The binder covered a stretch of β-sheet on the Streptomyces protein Ankyrin, along with a neighbouring helix and several loops. All structures and outcomes here were predicted by modelling, and none was tested experimentally.

Target sequence, possibly one domain of the protein: MSESLYEIHVTVDDPDVARLRAWASGAGLKLTVIELARGRMPVQPMLTLDAGSYDAARARAREVTAGLRAAGFAPVRVKVESAPWAPEVPDGPCGDGRYFEHHVKLRVDGDAGLGELAALVAPFGAHLSRNARREGERFVTQRCRGVDAAGARAALEKLLRALEGWPVLSVEREFVLDDSDESVDEGWIA

Starting minibinder, 63 residues: MRYVQRMSEKTFTKKEYVKLLKEAIADNENSTVPLEDLKIFLAVAKKGPEIEFLLHPYLEKVP

Co-folded model of the target and the binder:
């Protein structure tokens, strides 16, 4: 298996972050602490894994979740994501709760202008977040529902046009196949 | 030669990444990444800073 098309994120509720980091390191897992501008859970410690198939991704997610519980942690959200062209992505608009998600990484200088940025991107179905360990970066995360891959791409293009005044470092397109508790981001979606 | 996306991390210079994207666009029949997506990635990369990018996911050219 030379490629991975799938990625898993497991969010842990209110952990001792130092202990979680040590556990993740010992398990060979990447830990990222994501900070949202708002929402029900504004600090999200996330373990990230990849897999070569959807079945493998789900099996890995269950395994990591069980390991976290056995170590005394509280996993509260599991997301399984794929490339937008993966076999499981439907050919037409998706009405079953699954959605496209885009991450636009921006270079920023401190906190100046972040309120303006948040207001700018909100009409495009997007919210701000950051990796707690990467000071000069912010993510604009856009969710697109009820569209196909081309419709989601068009929505991304509109967002990128609105962001022309900001230094864009990268763009990532994903399809969210499973999301066990989208409500942890609810303040941005609603 | 084929062009595929990897769900992993790799560092690129701007020059390397722009070149790879242009190649995948010109030879899109051998790319699993759709043409219109590659065009977006190229437009972003060309406007980006002259620094090394840690990309996740990244585009790879394979035999």
């Amino acid at each position: 298996m030379s490629e991975s098309l799938y990625e898993i994120h497991v969010t842990v509720d209110d952990p001792d972050v130092a202990r979680l980091r040590a556990w993740a390191s010992g398990a060979g897992l990447k830990l990222t602490v994501i900070e949202l501008a708002r929402g029900r859970m504004p600090v999200q410690p996330m373990l990230t894994l990849d897999a070569g198939s959807y079945d493998a991704a789900r099996a890995r997610a269950r395994e990591v979740t069980a390991g976290l519980r056995a170590a005394g942690f509280a996993p509260v959200r599991v997301k399984v994501e794929s490339a937008p062209w993966a076999p499981e992505v439907p050919d037409g608009p998706c009405g079953d709760g699954r959605y496209f998600e885009h991450h636009v990484k921006l270079r920023v200088d401190g906190d100046a202008g972040l309120g303006e940025l948040a207001a700018l991107v909100a009409p495009f179905g997007a919210h701000l977040s950051r990796n707690a360990r990467r000071e000069g970066e912010r993510f604009v995360t856009q969710r697109c529902r009820g569209v196909d891959a081309a419709g989601a791409r068009a929505a991304l293009e509109k967002l990128l046009r609105a962001l022309e005044g900001w230094p864009v470092l990268s763009v990532e397109r994903e399809f969210v196949l499973d999301d066990s508790d989208e409500s942890v981001d609810e303040g941005w979606i609603a | 030669m084929r062009y595929v996306q990897r769900m992993s991390e790799k560092t690129f210079t701007k020059k390397e990444y722009v070149k790879l994207l242009k190649e995948a666009i010109a030879d899109n029949e051998n790319s699993t990444v759709p043409l219109e997506d590659l065009k977006i990635f190229l437009a972003v990369a060309k406007k980006g800073p002259e620094i090394e990018f840690l990309l996740h996911p990244y585009l790879e050219k394979v035999p």

At the start, the binder's second helix set Asp37 against target Trp85, Arg153 and Arg173, while binder Val33 and Pro34 leaned on the same tryptophan. The binder's N-terminal segment lay beside the target's own, and loop residues near its C-terminus rested on the target's strands. This design served as the first running best.

The swap p.His56Arg was predicted to render the binder far less potent at binding the target than the running best. Binder His56, in a loop, had hydrogen-bonded to target Glu7. Arginine can pair with glutamate, but this mutant could not be placed reliably on the target, so perhaps the longer side chain did not fit.

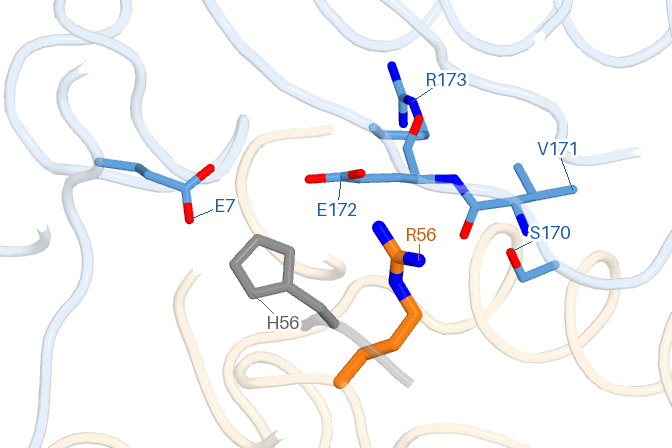
The swap p.His56Arg laid onto the earlier pose, with the old side chain gray, the new one orange, and target residues including Glu7 and Glu172 blue. Dashes in these pictures mark polar contacts in a single prediction; the discussion ignores those that don't recur across predictions.

I called p.Pro49Ile a heavy loser for predicted binding. The binder's loop proline had rested against target Leu169, and with isoleucine no dependable complex emerged. Isoleucine should suit a leucine neighbour, which suggested that the proline's compact ring or its restraint on the backbone mattered more than hydrophobicity alone.

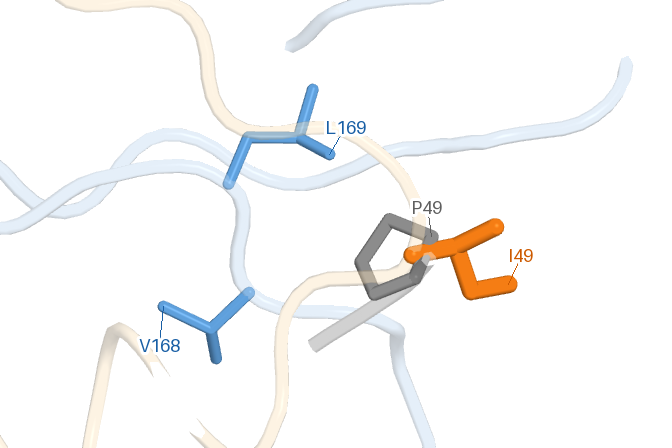
The swap p.Pro49Ile beside target Val168 and Leu169.

Introducing p.Lys15Glu left modelled binding about intact. Neither lysine nor glutamate kept a lasting target contact from this position in the binder's first helix, which probably explained why a charge reversal was tolerated. The starting design remained the running best.

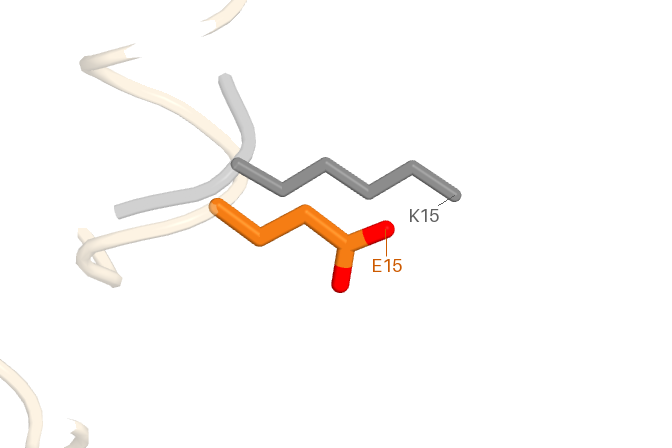
The swap p.Lys15Glu, with no target residue near enough to draw.

The binder was changed by p.Leu55Glu, and what followed for computed binding was enhancement. Both side chains only grazed target Ser170 from a binder loop, so the local contacts did not explain the gain. Elsewhere, binder Met7 settled against target Tyr6, Glu81 and Glu174, while contacts from binder Val4, Arg6 and Ile40 to target Glu3, Ser2 and Leu156, respectively, lapsed. This mutant became the running best.

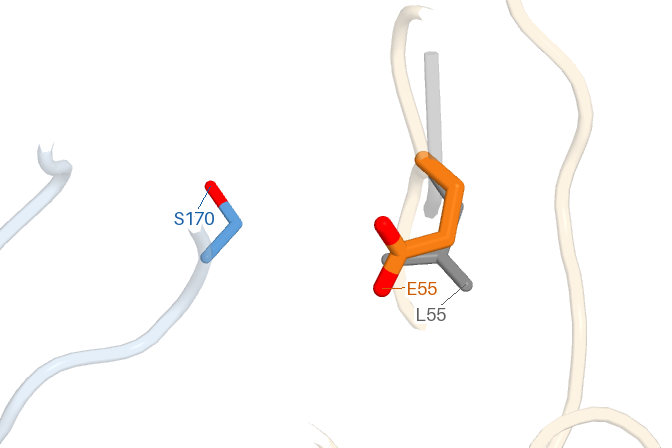
The swap p.Leu55Glu next to target Ser170.

Together, p.Glu9Asp and p.Asp37Asn were expected to make the binder far less potent than the running best. Binder Glu9, in a loop, had formed a salt bridge with target Lys30, and binder Asp37 had bridged to target Arg153 and Arg173. The mutant had no trustworthy placement. Shortening the first acid or neutralising the second could have weakened those pairings, but their effects could not be separated.

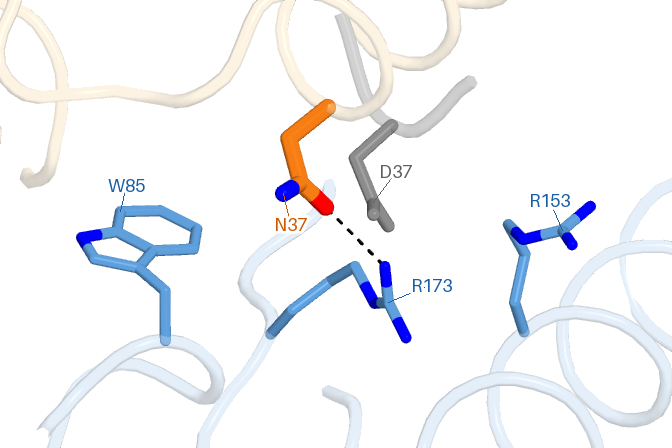
The swap p.Asp37Asn among target Trp85, Arg153 and Arg173.

I counted p.Thr32Glu as a loser for modelled binding. This binder loop position only brushed target Trp85 before and after, but binder Met7 lost its packing against target Glu81, Ser82 and Glu174. The cost therefore seemed indirect, and the swap was not kept.

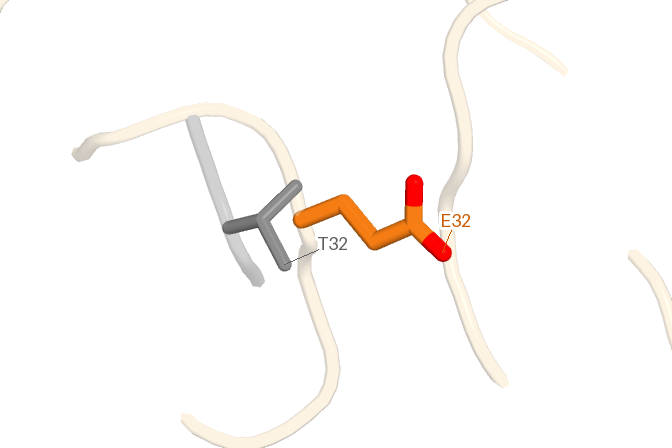
The swap p.Thr32Glu, with no target residue within drawing range.

Introducing p.Glu52Ile left predicted binding roughly where it was. The glutamate, in the binder's third strand, had no stable target partner, and isoleucine just reached target Leu169 and Ser170. Binder Gln5 gained a hydrogen bond to target Trp85, binder Arg6 a salt bridge with target Glu3, and the backbone of binder Phe53 a hydrogen bond to target Lys105. These additions brought no net benefit, and the running best stood.

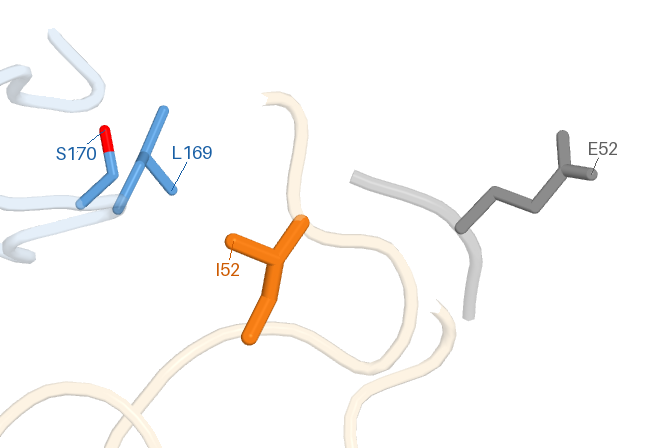
The swap p.Glu52Ile near target Leu169 and Ser170, with the old binder laid onto the new pose.

The next mutant carried p.Arg6Thr and p.Glu36Tyr, and severe impairment of computed binding followed. In the binder's first strand, Arg6 had lain against target Glu3 and Ser4, whereas threonine hardly reached target Ser2 and Ser4. On the second helix, binder Tyr36 kept the glutamate's contact with target Arg153, adding packing against target Arg173 and a hydrogen bond to target Glu157. However, the binder shifted: its Thr32 met target Glu3, and its Met7 lost a backbone hydrogen bond with target Ser4 and packing against target Leu5 and Tyr6. Either swap could have caused the displacement.

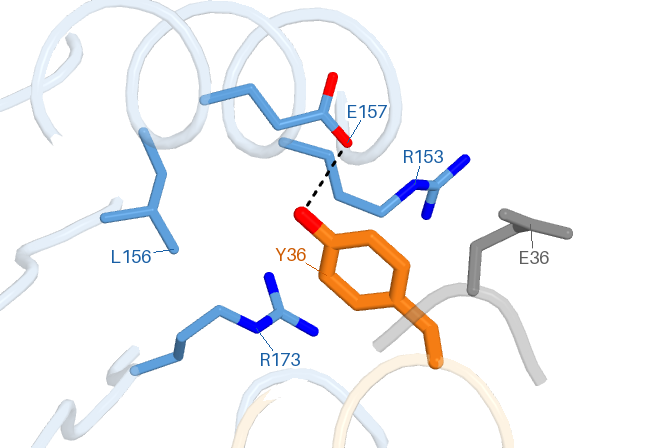
The swap p.Glu36Tyr with target Arg153, Leu156, Glu157 and Arg173.

The pair p.Pro34Trp and p.Asp37Tyr rendered the binder far less potent in the prediction. Both original residues had pressed against target Trp85, and the aspartate had also paired with target Arg153 and Arg173. No convincing bound arrangement was found. Crowding by the aromatic rings and loss of the negative charge were both plausible causes.

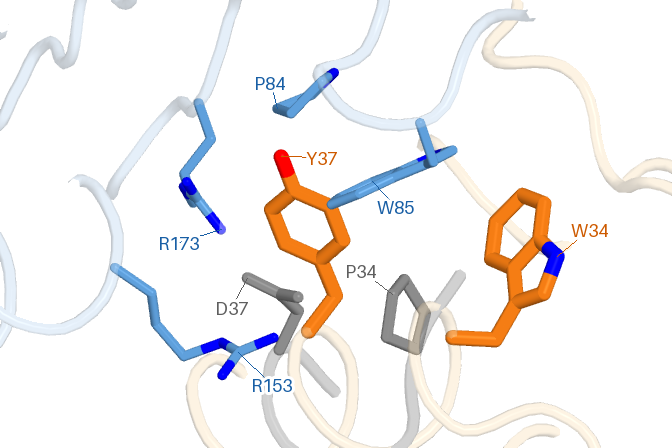
The swaps p.Pro34Trp and p.Asp37Tyr laid onto the earlier pose, with target Pro84, Trp85, Arg153 and Arg173.

I called p.Thr32Tyr a loser for predicted binding, by a wide margin. Like threonine, tyrosine only skimmed target Trp85, yet the binder moved, parting its His56 from target Glu7 and its Pro57 from target Glu172. As with glutamate here, the contacts were lost elsewhere, hinting that this loop could influence how the whole binder sat.

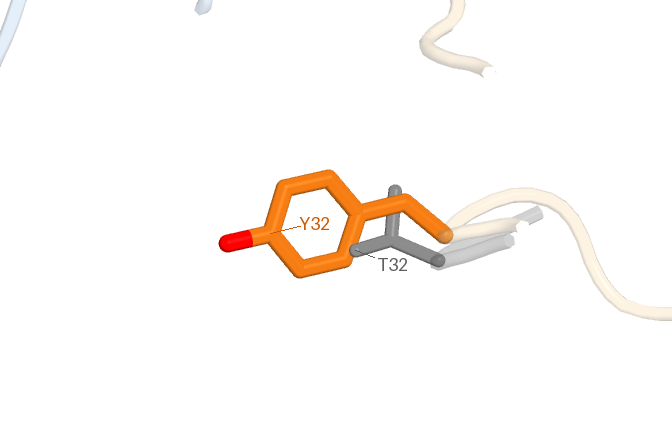
The swap p.Thr32Tyr, with no target residue close enough to show.

Introducing p.Pro34Leu sharply lowered expected binding. The binder's loop proline had sat against target Trp85, and the leucine mutant could not be positioned with confidence. Proline rings stack well on aromatic faces and stiffen loops, and losing either property would have fitted both this result and the earlier mutant containing tryptophan here.

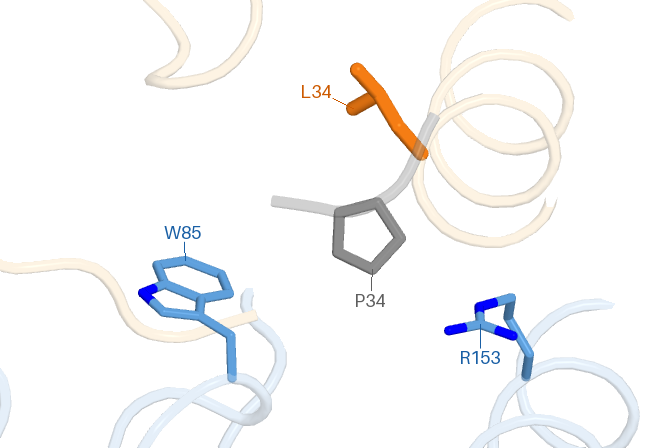
The swap p.Pro34Leu beside target Trp85 and Arg153.

The binder was changed by p.Glu52Ile and p.Phe53His, and modelled binding was enhanced. Binder Ile52 again made only glancing contact with target Leu169 and Ser170. Next along the strand, binder Phe53 had lacked a steady target partner, whereas histidine lay against target Arg134, hydrogen-bonded to it, and made a backbone hydrogen bond to target Lys105. Binder Glu55 gained a salt bridge with that lysine, and binder Leu54 met target Glu172 as binder Pro57 left it. Because p.Glu52Ile alone had been neutral, the polar histidine ring probably made the difference, possibly with the isoleucine's help. Both swaps joined p.Leu55Glu in the running best.

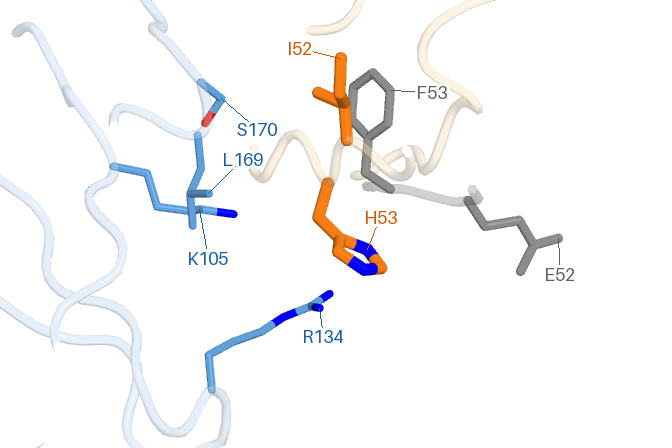
The swaps p.Glu52Ile and p.Phe53His with target Lys105, Arg134, Leu169 and Ser170.

The swap p.Ser8Gly was predicted to leave the binder about as potent as the running best. This binder loop position traded a faint touch on target Ser4 for one on target Glu7, suggesting that the serine side chain contributed little. Contacts around target Glu172 and Glu174 were reshuffled, and the swap was not carried forward.

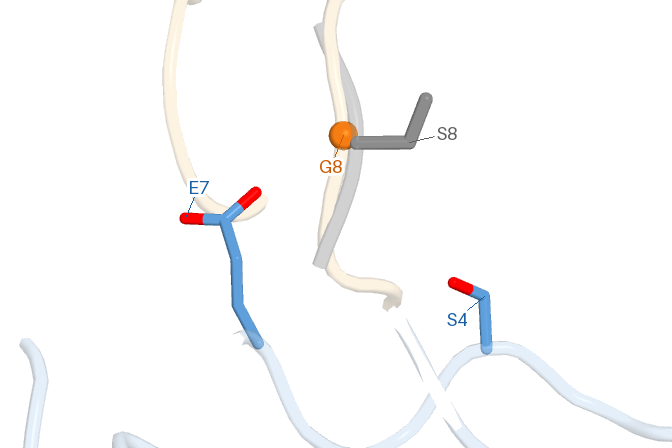
The swap p.Ser8Gly near target Ser4 and Glu7.

I judged p.Gln5Val with p.Glu60Lys a loser for computed binding. Binder Gln5, in the first strand, had rested on target Ala83 and Trp85, while the shorter valine merely grazed target Ser4. In the fourth strand, binder Glu60 had no lasting target contact, and lysine scarcely reached target Glu3. Backbone pairing with target Ser4 passed from binder Met7 to binder Arg6, which also formed a salt bridge with target Glu7. This suggested a slip in register, though neither swap could be singled out.

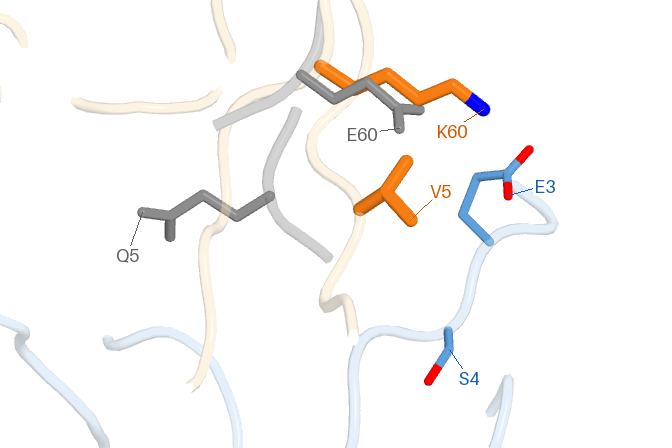
The swaps p.Gln5Val and p.Glu60Lys near target Glu3 and Ser4, with the old binder laid onto the new pose.

Introducing p.Pro57Gly raised predicted binding. The binder's loop proline had only brushed target Arg173, whereas glycine made a backbone hydrogen bond to target Glu172. Glycine has the amide hydrogen that proline lacks and more freedom to turn, and either may have suited this acidic neighbour. Binder Gln5 also gained a hydrogen bond to the backbone of target Arg173, and binder His56 settled against target His103. This mutant became the running best.

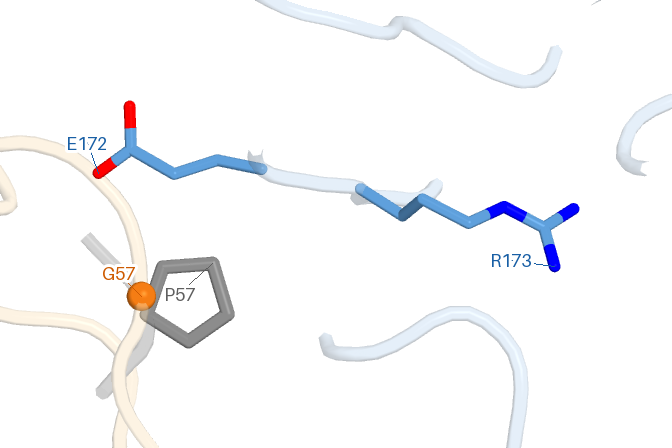
The swap p.Pro57Gly beside target Glu172 and Arg173.

The binder was changed by p.Ser8Gly and p.Thr32Glu, with essentially no net effect on modelled binding. Both loop positions stayed marginal, grazing target Glu7 and Trp85 respectively, and binder Met7 lost contact with target Ala83. The earlier cost of p.Thr32Glu did not recur, and the contacts did not reveal whether the glycine or the changed background was responsible. Neither swap was kept.

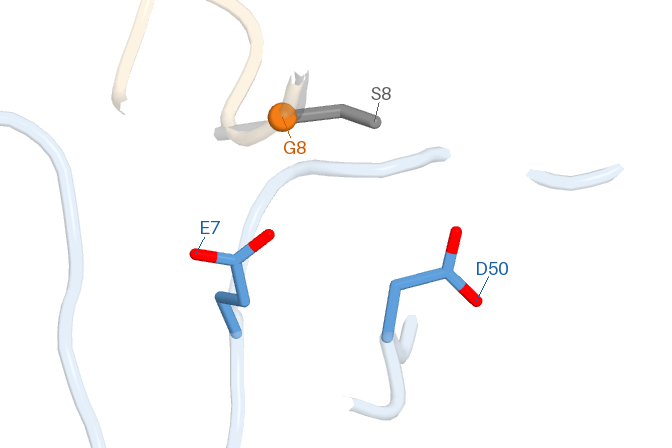
The swap p.Ser8Gly near target Glu7 and Asp50.

The best design overall carried p.Glu52Ile, p.Phe53His, p.Leu55Glu and p.Pro57Gly. It ranked far above the start for predicted binding, and its interface was modelled with confidence.

Final sequence: MRYVQRMSEKTFTKKEYVKLLKEAIADNENSTVPLEDLKIFLAVAKKGPEIIHLEHGYLEKVP

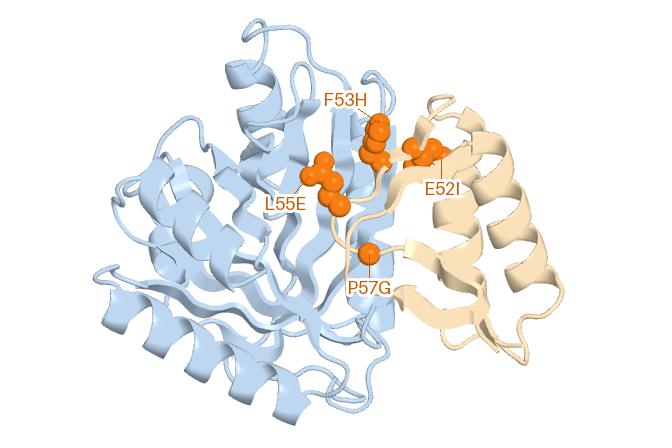
The whole final complex, with the target pale blue, the binder pale orange, and side chains that differ from the start as orange spheres.

Taken together, the predictions favoured an acid at binder position 37 facing target Arg153 and Arg173, with binder Gln5, Val33, Pro34 and Phe41 gathered around target Trp85. Nonpolar Val44 and Pro49 of the binder covered the target strand from Leu169 to Val171. Binder Met7 supplied a flexible hydrophobic side chain and backbone pairing with target Ser4, while binder Glu9 offered an acid to target Lys30. Further along the binder, the models preferred a polar ring at 53 for target Arg134, an acid at 55 for target Lys105, and histidine at 56 followed by glycine for hydrogen bonds to target Glu172.

The predictions argued against replacing binder Pro34 or Pro49 with larger hydrophobic residues, and against arginine at 56 or tyrosine at 32. On the evidence of paired swaps only, they also disfavoured removing the charge at binder position 37 or shortening the side chains at 5 and 6.